# Mutations at the interface between an antibody Fv and a Solobacterium phage protein

The surface covered by the binder, on a phage protein from Solobacterium, has two adjoining parts. One is a helix bearing leucine, methionine and phenylalanine side chains, with the loop that follows it. The other is a short strand flanked by polar and charged residues.

Target sequence: MHERRKGMVQVKVTQDYFDRERDKLMNVDDQFECSQERAELLTMFGVVKIVREDEEIIEETEVTAEE

Starting antibody Fv: VH: QVQLQQPGAELVKPGASVKLSCKASGYTFTNYHMHWVKQRPGRGLEWIGRINPSNGDTKYNEKFKSKATLTVDKPSSTAYMQLSSLTSEDSAVYYCARGFGSNPNLIAYWGQGTTVTVSS VL: QAVVTQESALTTSPGETVTLTCRSSTGAITESTLVNWVQEKPDHLFTGLIGGTFIQFPGVPARFSGSLIGNKAALTITGAQTEDEAIYFCALSEGEVSVFGGGTKLTVL

Co-folded model of the target and the binder:
């Protein structure tokens, strides 16, 4: 169970684009988690940047308790 | 809403030069590369080059390096392509097209094109 | 310099799924390859569709999707509509230079 979250990173959208995996339009400043590989591709295509995950994950996990 | 306005047509003589315009609106002009593309019937699309409006940096298809010159005017949010020493081979429709995100090689939004006719 | 190859023509019917492909002479197309898919409709109306294999531009109908098939990039229209009748170009960027394929004329009957 705990190993399932390793390798995930937080990204911040820098360009509106439609995300087929999420089936939704991502807007500038939206944040979401994805694999490191996906984050690097999205960064290379110039639509996101990688953010510091530990601060965002800690706040989101404590508030939402979604695990 | 992104818009790229191009004149519909230019009639020019062989040996002359022409400067094609592309007026951008609906976005921050300096945040995206501008591309130029040539279309002739039966010849498909040919990429001419791109310009970064923020600093004027250009990249050209080697085939067009001596034919085309790309510039911008930041105050008017207008990109230009000058074609020199025109021949009948330059008769075509020419498009400007805006990039996408920060990647210089993605192309997303297109102008309606300018038809250039080179006739004697 | 690469040669970019596309089917010259394809025919489909409304409601059918159709896939267009794009191949490079210089190597396999991967998820990191800078592919552009562009639609041309009559009177020189060009619309960007997809960048790479998965970056769908805003406003592009959900029936359009990008993928990889073997060493090729693919554009799939799931549930084709009559207004999808158009010419579809792919472009590949190699280094800092873009090269267009010859285009695929899609007929929807």
């Amino acid at each position: 169970m705990h190993e399932r979250r390793k390798g995930m990173v937080q990204v911040k959208v820098t360009q509106d684009y439609f995300d087929r995996e999420r089936d939704k339009l991502m807007n500038v400043d939206d944040q979401f988690e994805c694999s490191q590989e996906r984050a690097e591709l999205l960064t290379m295509f110039g639509v996101v940047k990688i953010v510091r995950e530990d601060e965002e994950i800690i706040e989101e996990t404590e508030v939402t308790a979604e695990e | 809403q992104v818009q790229l306005q191009q004149p519909g047509a230019e009639l020019v003589k062989p040996g002359a030069s022409v400067k094609l315009s592309c007026k951008a609106s609906g976005y921050t002009f300096t945040n995206y590369h501008m591309h130029w593309v040539k279309q002739r019937p039966g010849r498909g699309l040919e990429w001419i080059g791109r310009i970064n409006p923020s600093n004027g940096d250009t990249k050209y298809n080697e085939k067009f390096k001596s034919k085309a010159t790309l510039t911008v005017d930041k105050p008017s949010s207008t990109a230009y392509m000058q074609l020199s020493s025109l021949t009948s081979e330059d008769s075509a429709v020419y498009y400007c097209a805006r990039g996408f995100g920060s990647n210089p090689n993605l192309i997303a939004y297109w102008g309606q094109g300018t038809t250039v006719t080179v006739s004697s | 310099q690469a040669v970019v190859t596309q089917e010259s023509a394809l025919t489909t019917s409304p409601g059918e799924t159709v896939t267009l492909t794009c191949r490079s002479s210089t190597g396999a197309i991967t998820e990191s390859t800078l592919v552009n898919w562009v639609q041309e409709k009559p009177d020189h109306l060009f619309t960007g569709l997809i960048g790479g294999t998965f970056i769908q531009f805003p406003g592009v109908p959900a029936r359009f999707s990008g993928s990889l098939i073997g060493n090729k990039a693919a554009l799939t229209i799931t549930g084709a509509q009559t207004e999808d009748e158009a010419i579809y170009f792919c472009a590949l960027s190699e280094g800092e230079v873009s090269v267009f394929g010859g285009g695929t004329k899609l007929t929807v009957l």

Binder residues carry the prefix H: or L: for the heavy or light chain, and target residues carry none. Numbering is sequential along each chain and follows no antibody scheme. All structures and binding outcomes are predictions, with no experimental measurements behind them.

The starting design meets the target mainly through CDR-H3, CDR-L1 and CDR-L2. It is the first running best, and each variant is made from the running best and compared with it.

## 1. H:Phe100Lys, H:Ser102Ile and L:Ser32Glu

Carrying these mutations, the binder is predicted to bind far worse than the running best. Originally, H:Phe100 rests against Gln15, Tyr17 and Val47, H:Ser102 shares a backbone hydrogen bond with Gly46, and L:Ser32 touches Met44. The variant cannot be placed reliably on the target. New charges beside nonpolar groups may be costly, but no single mutation can be blamed.

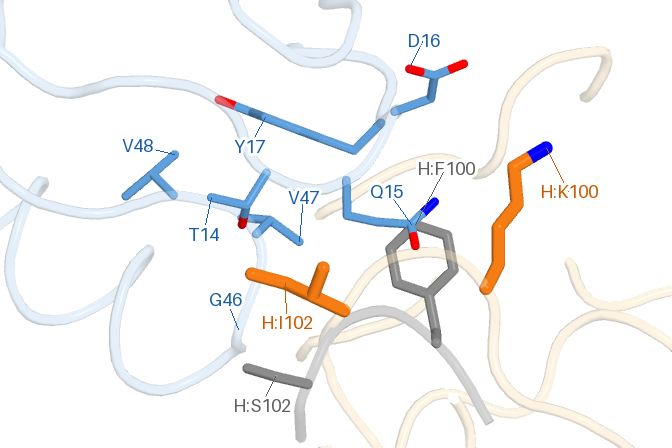
H:Ser102Ile and H:Phe100Lys overlaid on the earlier pose near Gln15, Tyr17, Gly46 and Val47, with old side chains gray, new ones orange and target residues blue. Only one of the repeated predictions is pictured each time, with dashes for its possible hydrogen bonds; the description keeps to bonds found in a majority of the models.

## 2. H:Asn105Ile

Per the model, H:Asn105Ile probably does not alter affinity for the target. Neither asparagine nor isoleucine makes a steady contact from this CDR-H3 position, consistent with the neutral result. The mutation is not kept.

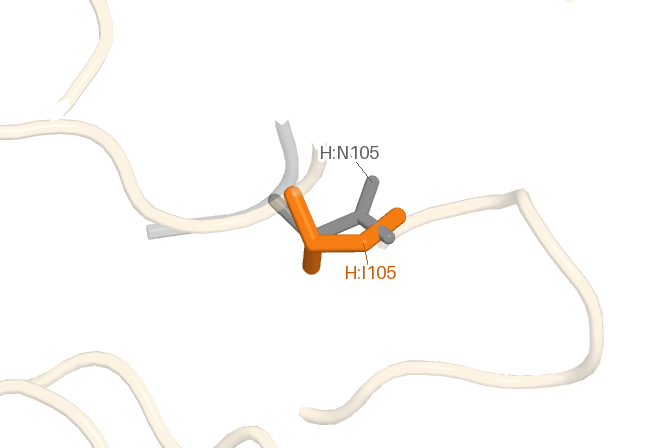
H:Asn105Ile, with no target residue close enough to be drawn.

## 3. H:Ser102Ala, L:Gly52Asn and L:Ile55Thr

The computed verdict on this combination is that it strongly destabilizes binding. In CDR-L2 of the running best, L:Gly52 grazes Phe45, and L:Ile55 nestles among Tyr17, Phe45 and Val47. Polar replacements may suit this hydrophobic patch poorly, although the variant has no dependable pose and the effects cannot be separated.

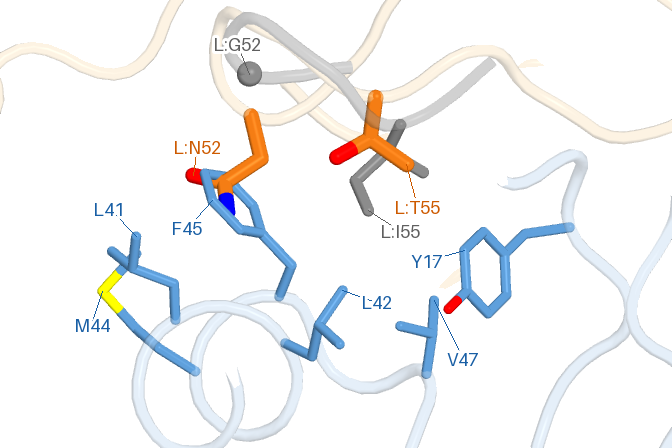
L:Ile55Thr and L:Gly52Asn overlaid on the earlier pose near Tyr17, Phe45 and Val47.

## 4. H:Asn103Tyr

With H:Asn103Tyr in place, the binder is expected to bind far worse. The asparagine hydrogen-bonds to the Met44 backbone and lies against Phe45. The new contacts are uncertain, but a much larger tyrosine plausibly cannot reproduce that short polar link without crowding the end of the helix.

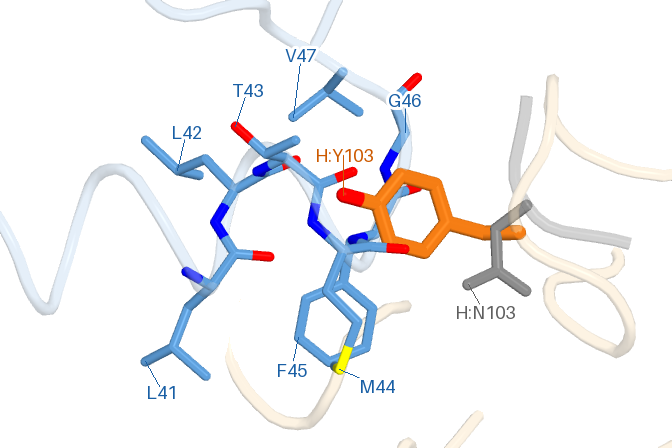
H:Asn103Tyr overlaid on the earlier pose near Met44, Phe45 and Gly46.

## 5. H:Ser102Thr, H:Leu106Asp and L:Phe54Lys

Judged against the running best, this variant's predicted hold on the target is far looser. Beforehand, H:Leu106 contacts Phe45, while L:Phe54 spans Arg38, Leu41, Leu42 and Phe45. No trustworthy pose emerges. Burying charges against the helix and bringing lysine near Arg38 are both possible penalties.

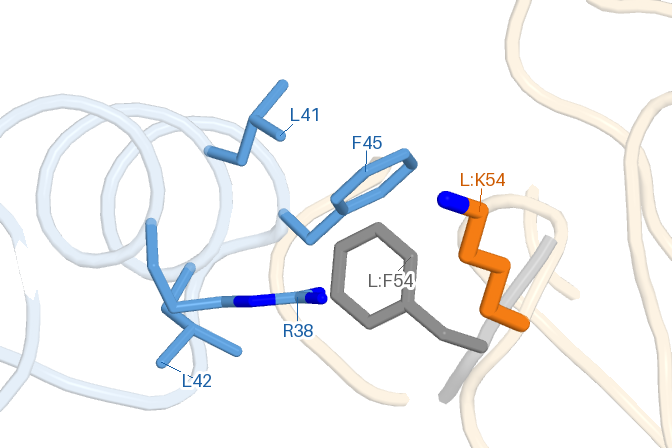
L:Phe54Lys overlaid on the earlier pose near Arg38, Leu41, Leu42 and Phe45.

## 6. L:Phe54Tyr

With L:Phe54Tyr, the modelled association seems to deteriorate. Tyrosine retains the ring that lies on the helix and adds only a hydroxyl. The variant's placement is unresolved, but the hydroxyl may crowd the site or lose water without finding a hydrogen-bond partner.

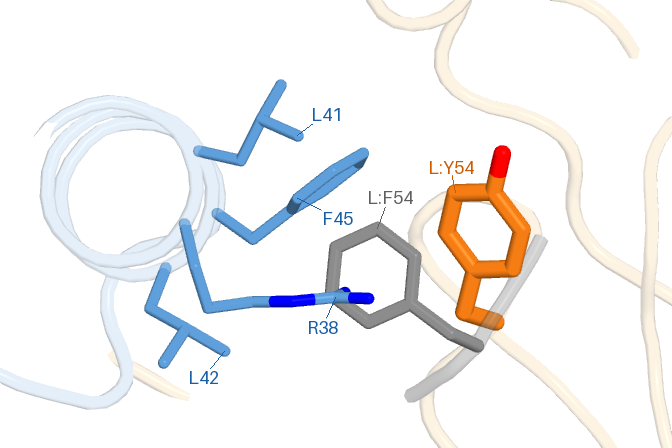
L:Phe54Tyr overlaid on the earlier pose near Arg38, Leu41, Leu42 and Phe45.

## 7. L:Phe54Ile

Carrying L:Phe54Ile, the binder is predicted to bind worse than the running best. Its contacts cannot be assigned with confidence. Isoleucine is nonpolar but shorter and branched, so the result suggests that covering the helix takes the reach and flat face of phenylalanine as well as its hydrophobicity.

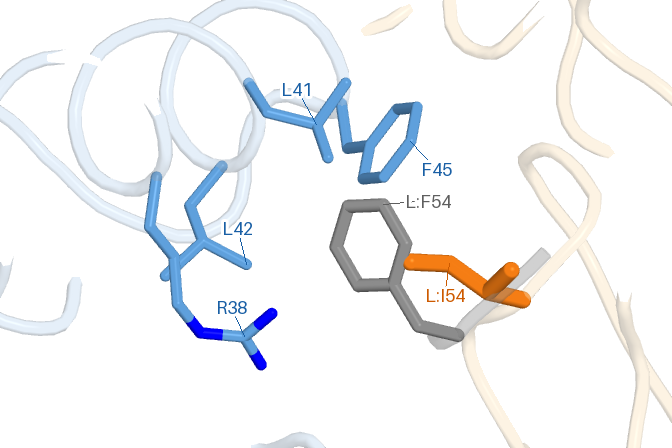
L:Phe54Ile beside Arg38, Leu41, Leu42 and Phe45.

## 8. H:Gly101Tyr

Per the model, H:Gly101Tyr probably lowers affinity. The glycine hydrogen-bonds to Gln15 through its backbone, whereas the variant has no well-defined pose. A bulky side chain may obstruct this close approach or disfavor a loop conformation that glycine permits.

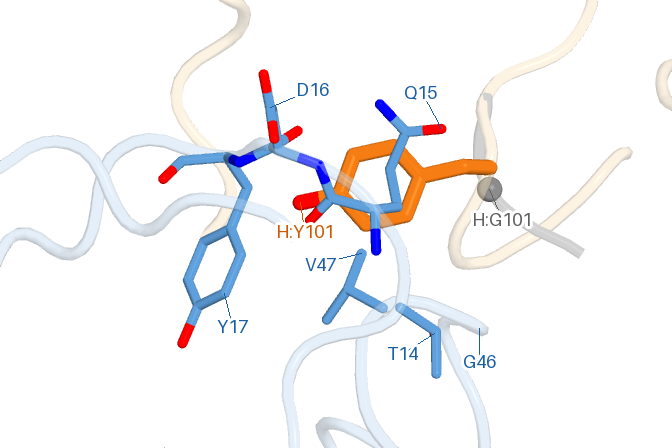
H:Gly101Tyr overlaid on the earlier pose near Gln15, Tyr17 and Gly46.

## 9. H:Phe100Leu, L:Ser32Met and L:Leu34Met

Together, these mutations are computed to be neutral for binding. H:Leu100 still touches Gln15 but no longer reaches Tyr17 or Val47. L:Met32 keeps the contact with Met44, and L:Met34 touches Met44 as well as Phe45. Elsewhere, the backbone of L:Phe64 gains a hydrogen bond to Arg20. Gains and losses may cancel, and the starting design remains the running best.

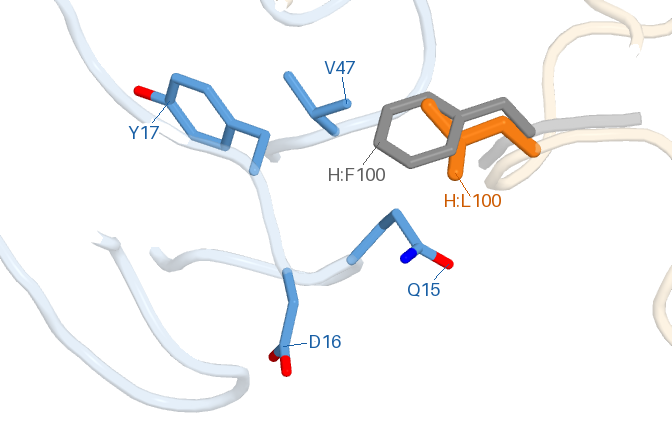
H:Phe100Leu beside Gln15, Asp16, Tyr17 and Val47.

## 10. L:Leu34Phe

With L:Leu34Phe in place, the binder is expected to bind better. Leucine at this CDR-L1 position touches only Phe45, whereas phenylalanine lies against both Met44 and Phe45. The broad ring probably covers these adjacent nonpolar side chains more fully. Methionine reaches the same pair in variant 9, but the accompanying mutations obscure its effect. L:Leu34Phe is carried forward in the new running best.

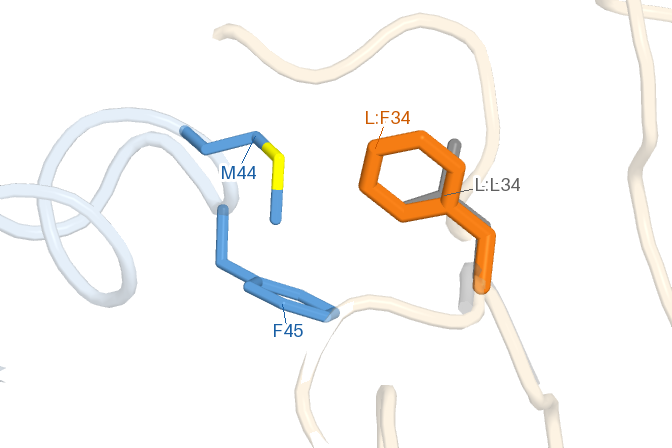
L:Leu34Phe beside Met44 and Phe45.

## 11. H:His33Leu, H:Phe100Leu and L:Gln56His

Judged against the new running best, this variant's modelled hold is far looser. H:His33, in CDR-H1, has no steady target contact to lose, but H:Phe100 meets Gln15, Tyr17 and Val47. L:Gln56 pairs backbone to backbone with Phe18, leans against that residue and hydrogen-bonds to Arg20. Disturbing both sites may compound the cost, though the variant yields no reliable structure to show this.

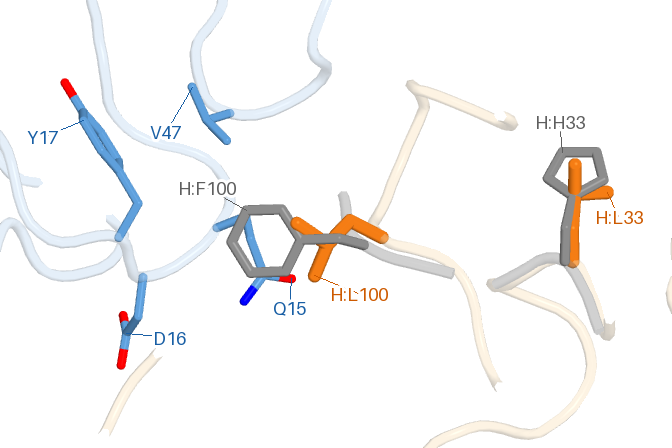
H:Phe100Leu and H:His33Leu overlaid on the earlier pose near Gln15, Tyr17 and Val47.

## 12. L:Gln56His

With L:Gln56His alone, the predicted association seems to deteriorate. Histidine hydrogen-bonds to Arg20 and rests against it, but both the backbone pairing and the packing with Phe18 disappear. Nearby, L:Ile55 loses Tyr17, and L:Pro58 loses Asp16 and Tyr17. The flexible glutamine appears to seat CDR-L2 along the target strand better than the rigid ring does. This mutation may explain part of the larger loss in variant 11.

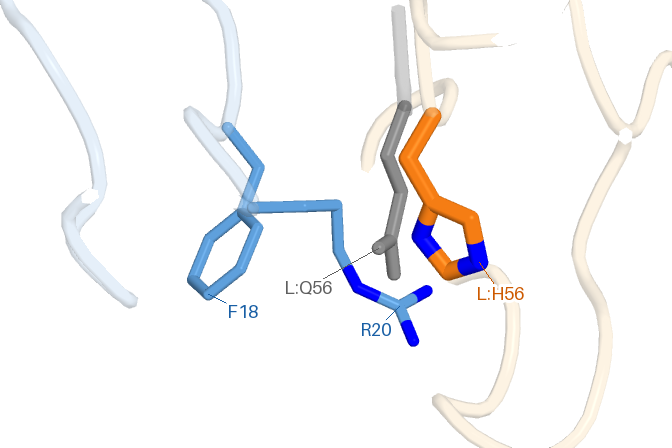
L:Gln56His beside Phe18 and Arg20.

## 13. H:Phe100His

Carrying H:Phe100His, the binder is predicted to bind far worse than the running best. No binding geometry can be established. Histidine is aromatic but smaller and more polar than phenylalanine, and probably a poor partner for Tyr17 and Val47. The tolerance of leucine within variant 9 hints that nonpolar character matters more here than a ring.

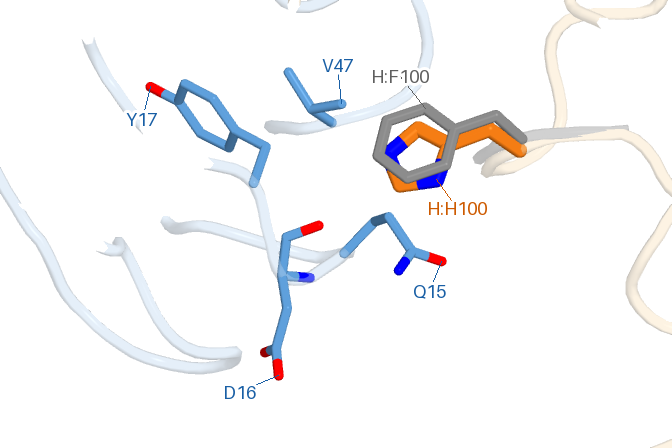
H:Phe100His overlaid on the earlier pose near Gln15, Tyr17 and Val47.

## 14. H:Ser102Val, H:Pro104Ser and H:Asn105Ile

Per the model, these CDR-H3 mutations probably boost affinity by a large margin. H:Val102 preserves the backbone bond with Gly46, and the other two positions, previously without steady contacts, now engage the helix. H:Ser104 hydrogen-bonds to the Phe45 backbone, while H:Ile105 makes a backbone-to-backbone bond with Met44 and settles against it.

In the light chain, L:Phe34 reaches Leu41 and L:Phe54 gains a backbone bond with Arg20, although L:Glu31 comes close to the like-charged Glu21. H:Tyr32 loses its hydrogen bond to Gln15, and H:Asn103 gives up its bond to Met44 and its contact with Phe45.

Removing proline may free the loop to refit around the end of the helix. H:Asn105Ile is neutral alone in variant 2, so any contribution it makes seems to depend on its setting. Credit belongs to the set, and all three mutations join L:Leu34Phe in the running best.

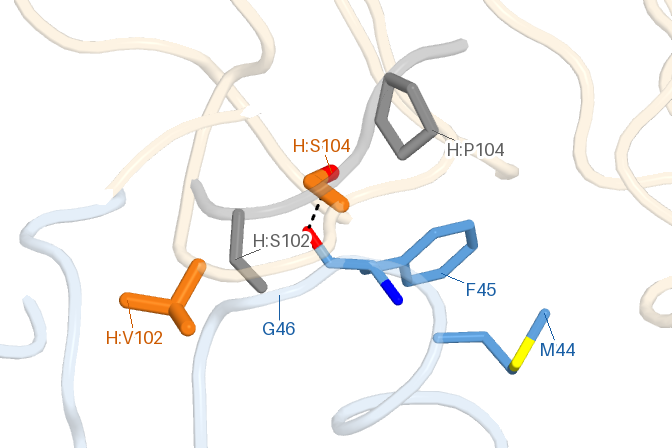
H:Ser102Val and H:Pro104Ser beside Met44, Phe45 and Gly46.

## 15. H:Asn103Ile, L:Phe34Met and L:Phe54Tyr

These mutations are computed to be strongly destabilizing for binding. H:Asn103 now only brushes Met44, and isoleucine does no more than skim Thr43 and Met44. L:Met34 retains Met44 and Phe45, and L:Tyr54 retains most of its predecessor's contacts, but both lose Leu41, as does L:Glu31. Packing of H:Ile105 with Met44 and of L:Gln56 with Phe18 also lapses, while L:Ile55 gains Val47. Uncovering Leu41 plausibly contributes, and L:Phe54Tyr is unfavorable alone in variant 6, but each mutation's share is unknown.

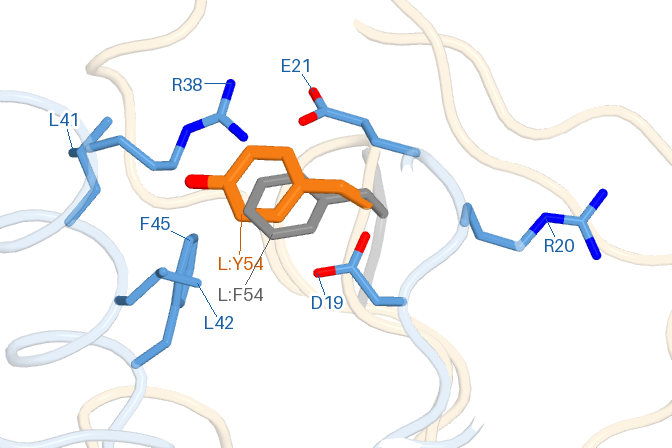
L:Phe54Tyr beside Arg20, Glu21, Arg38, Leu41, Leu42 and Phe45.

## 16. H:Ser104Thr

With H:Ser104Thr in place, the binder is expected to bind far worse. Threonine keeps the hydrogen bond to the Phe45 backbone and adds packing against that residue. Contacts also return between H:Tyr32 and Gln15, L:Ile55 and Val47, and L:Pro58 and Tyr17. However, H:Ile105 loses both its backbone bond and its packing with Met44, and L:Phe34 loses Leu41. The extra methyl group probably shifts the loop, sacrificing helix contacts worth more than those gained.

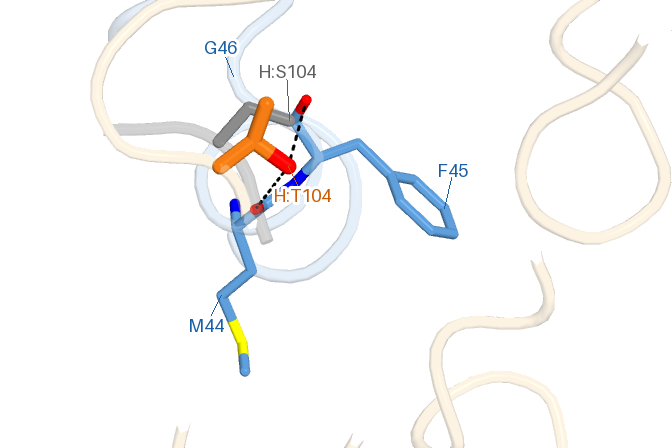
H:Ser104Thr beside Met44, Phe45 and Gly46.

## 17. H:Asn31Asp, H:Leu106Gly and L:Glu94Thr

Judged against the running best, this variant's predicted hold is far looser. H:Asn31 in CDR-H1 and L:Glu94 in CDR-L3 make no persistent target contacts, whereas H:Leu106 sits against Phe45. Glycine removes that side chain and may slacken the loop. The pose is uncertain, however, and effects of the two charge changes cannot be excluded.

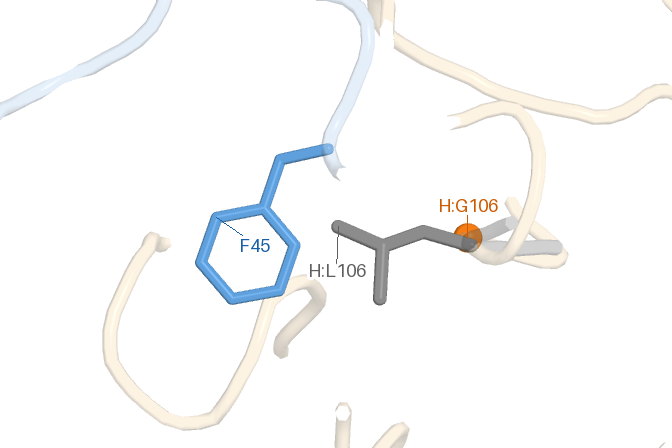
H:Leu106Gly overlaid on the earlier pose near Phe45.

## The final design and what the target favors

The best design overall is variant 14, which carries H:Ser102Val, H:Pro104Ser, H:Asn105Ile and L:Leu34Phe. It is predicted to bind far better than the starting design, and its interface is modelled with moderate confidence.

Final sequence: VH: QVQLQQPGAELVKPGASVKLSCKASGYTFTNYHMHWVKQRPGRGLEWIGRINPSNGDTKYNEKFKSKATLTVDKPSSTAYMQLSSLTSEDSAVYYCARGFGVNSILIAYWGQGTTVTVSS VL: QAVVTQESALTTSPGETVTLTCRSSTGAITESTFVNWVQEKPDHLFTGLIGGTFIQFPGVPARFSGSLIGNKAALTITGAQTEDEAIYFCALSEGEVSVFGGGTKLTVL

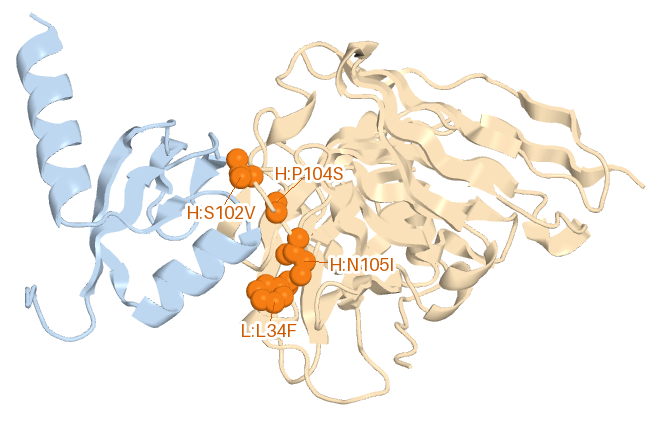
The final complex, with the target pale blue, the binder pale orange and the side chains that differ from the start as orange spheres.

The predictions favor close nonpolar coverage of the target's Leu41, Leu42, Met44 and Phe45. Phenylalanine is the preferred residue among those tried at L:34 and L:54, with aliphatic support from H:Ile105, H:Leu106 and L:Ile55. At the edge of this patch, L:Glu31 forms a salt bridge with Arg38 while remaining near Glu21. Beside Tyr17 and Val47, a large nonpolar side chain such as H:Phe100 is favored.

They also favor hydrogen bonds to the target backbone. At the end of the helix, H:Val102, a small H:Ser104 and H:Ile105 engage Gly46, Phe45 and Met44, respectively. Along the strand and the loop after it, L:Gln56 pairs with Phe18 and L:Phe54 with Arg20.

In the backgrounds tested, the predictions argue against histidine at H:100 or L:56, tyrosine at H:101, H:103 or L:54, isoleucine at L:54, and threonine at H:104. Charged residues facing the hydrophobic patch also appear unfavorable, although that evidence comes only from combined mutations. Added bulk is favored where it extends coverage of the helix and leaves the backbone pairing intact.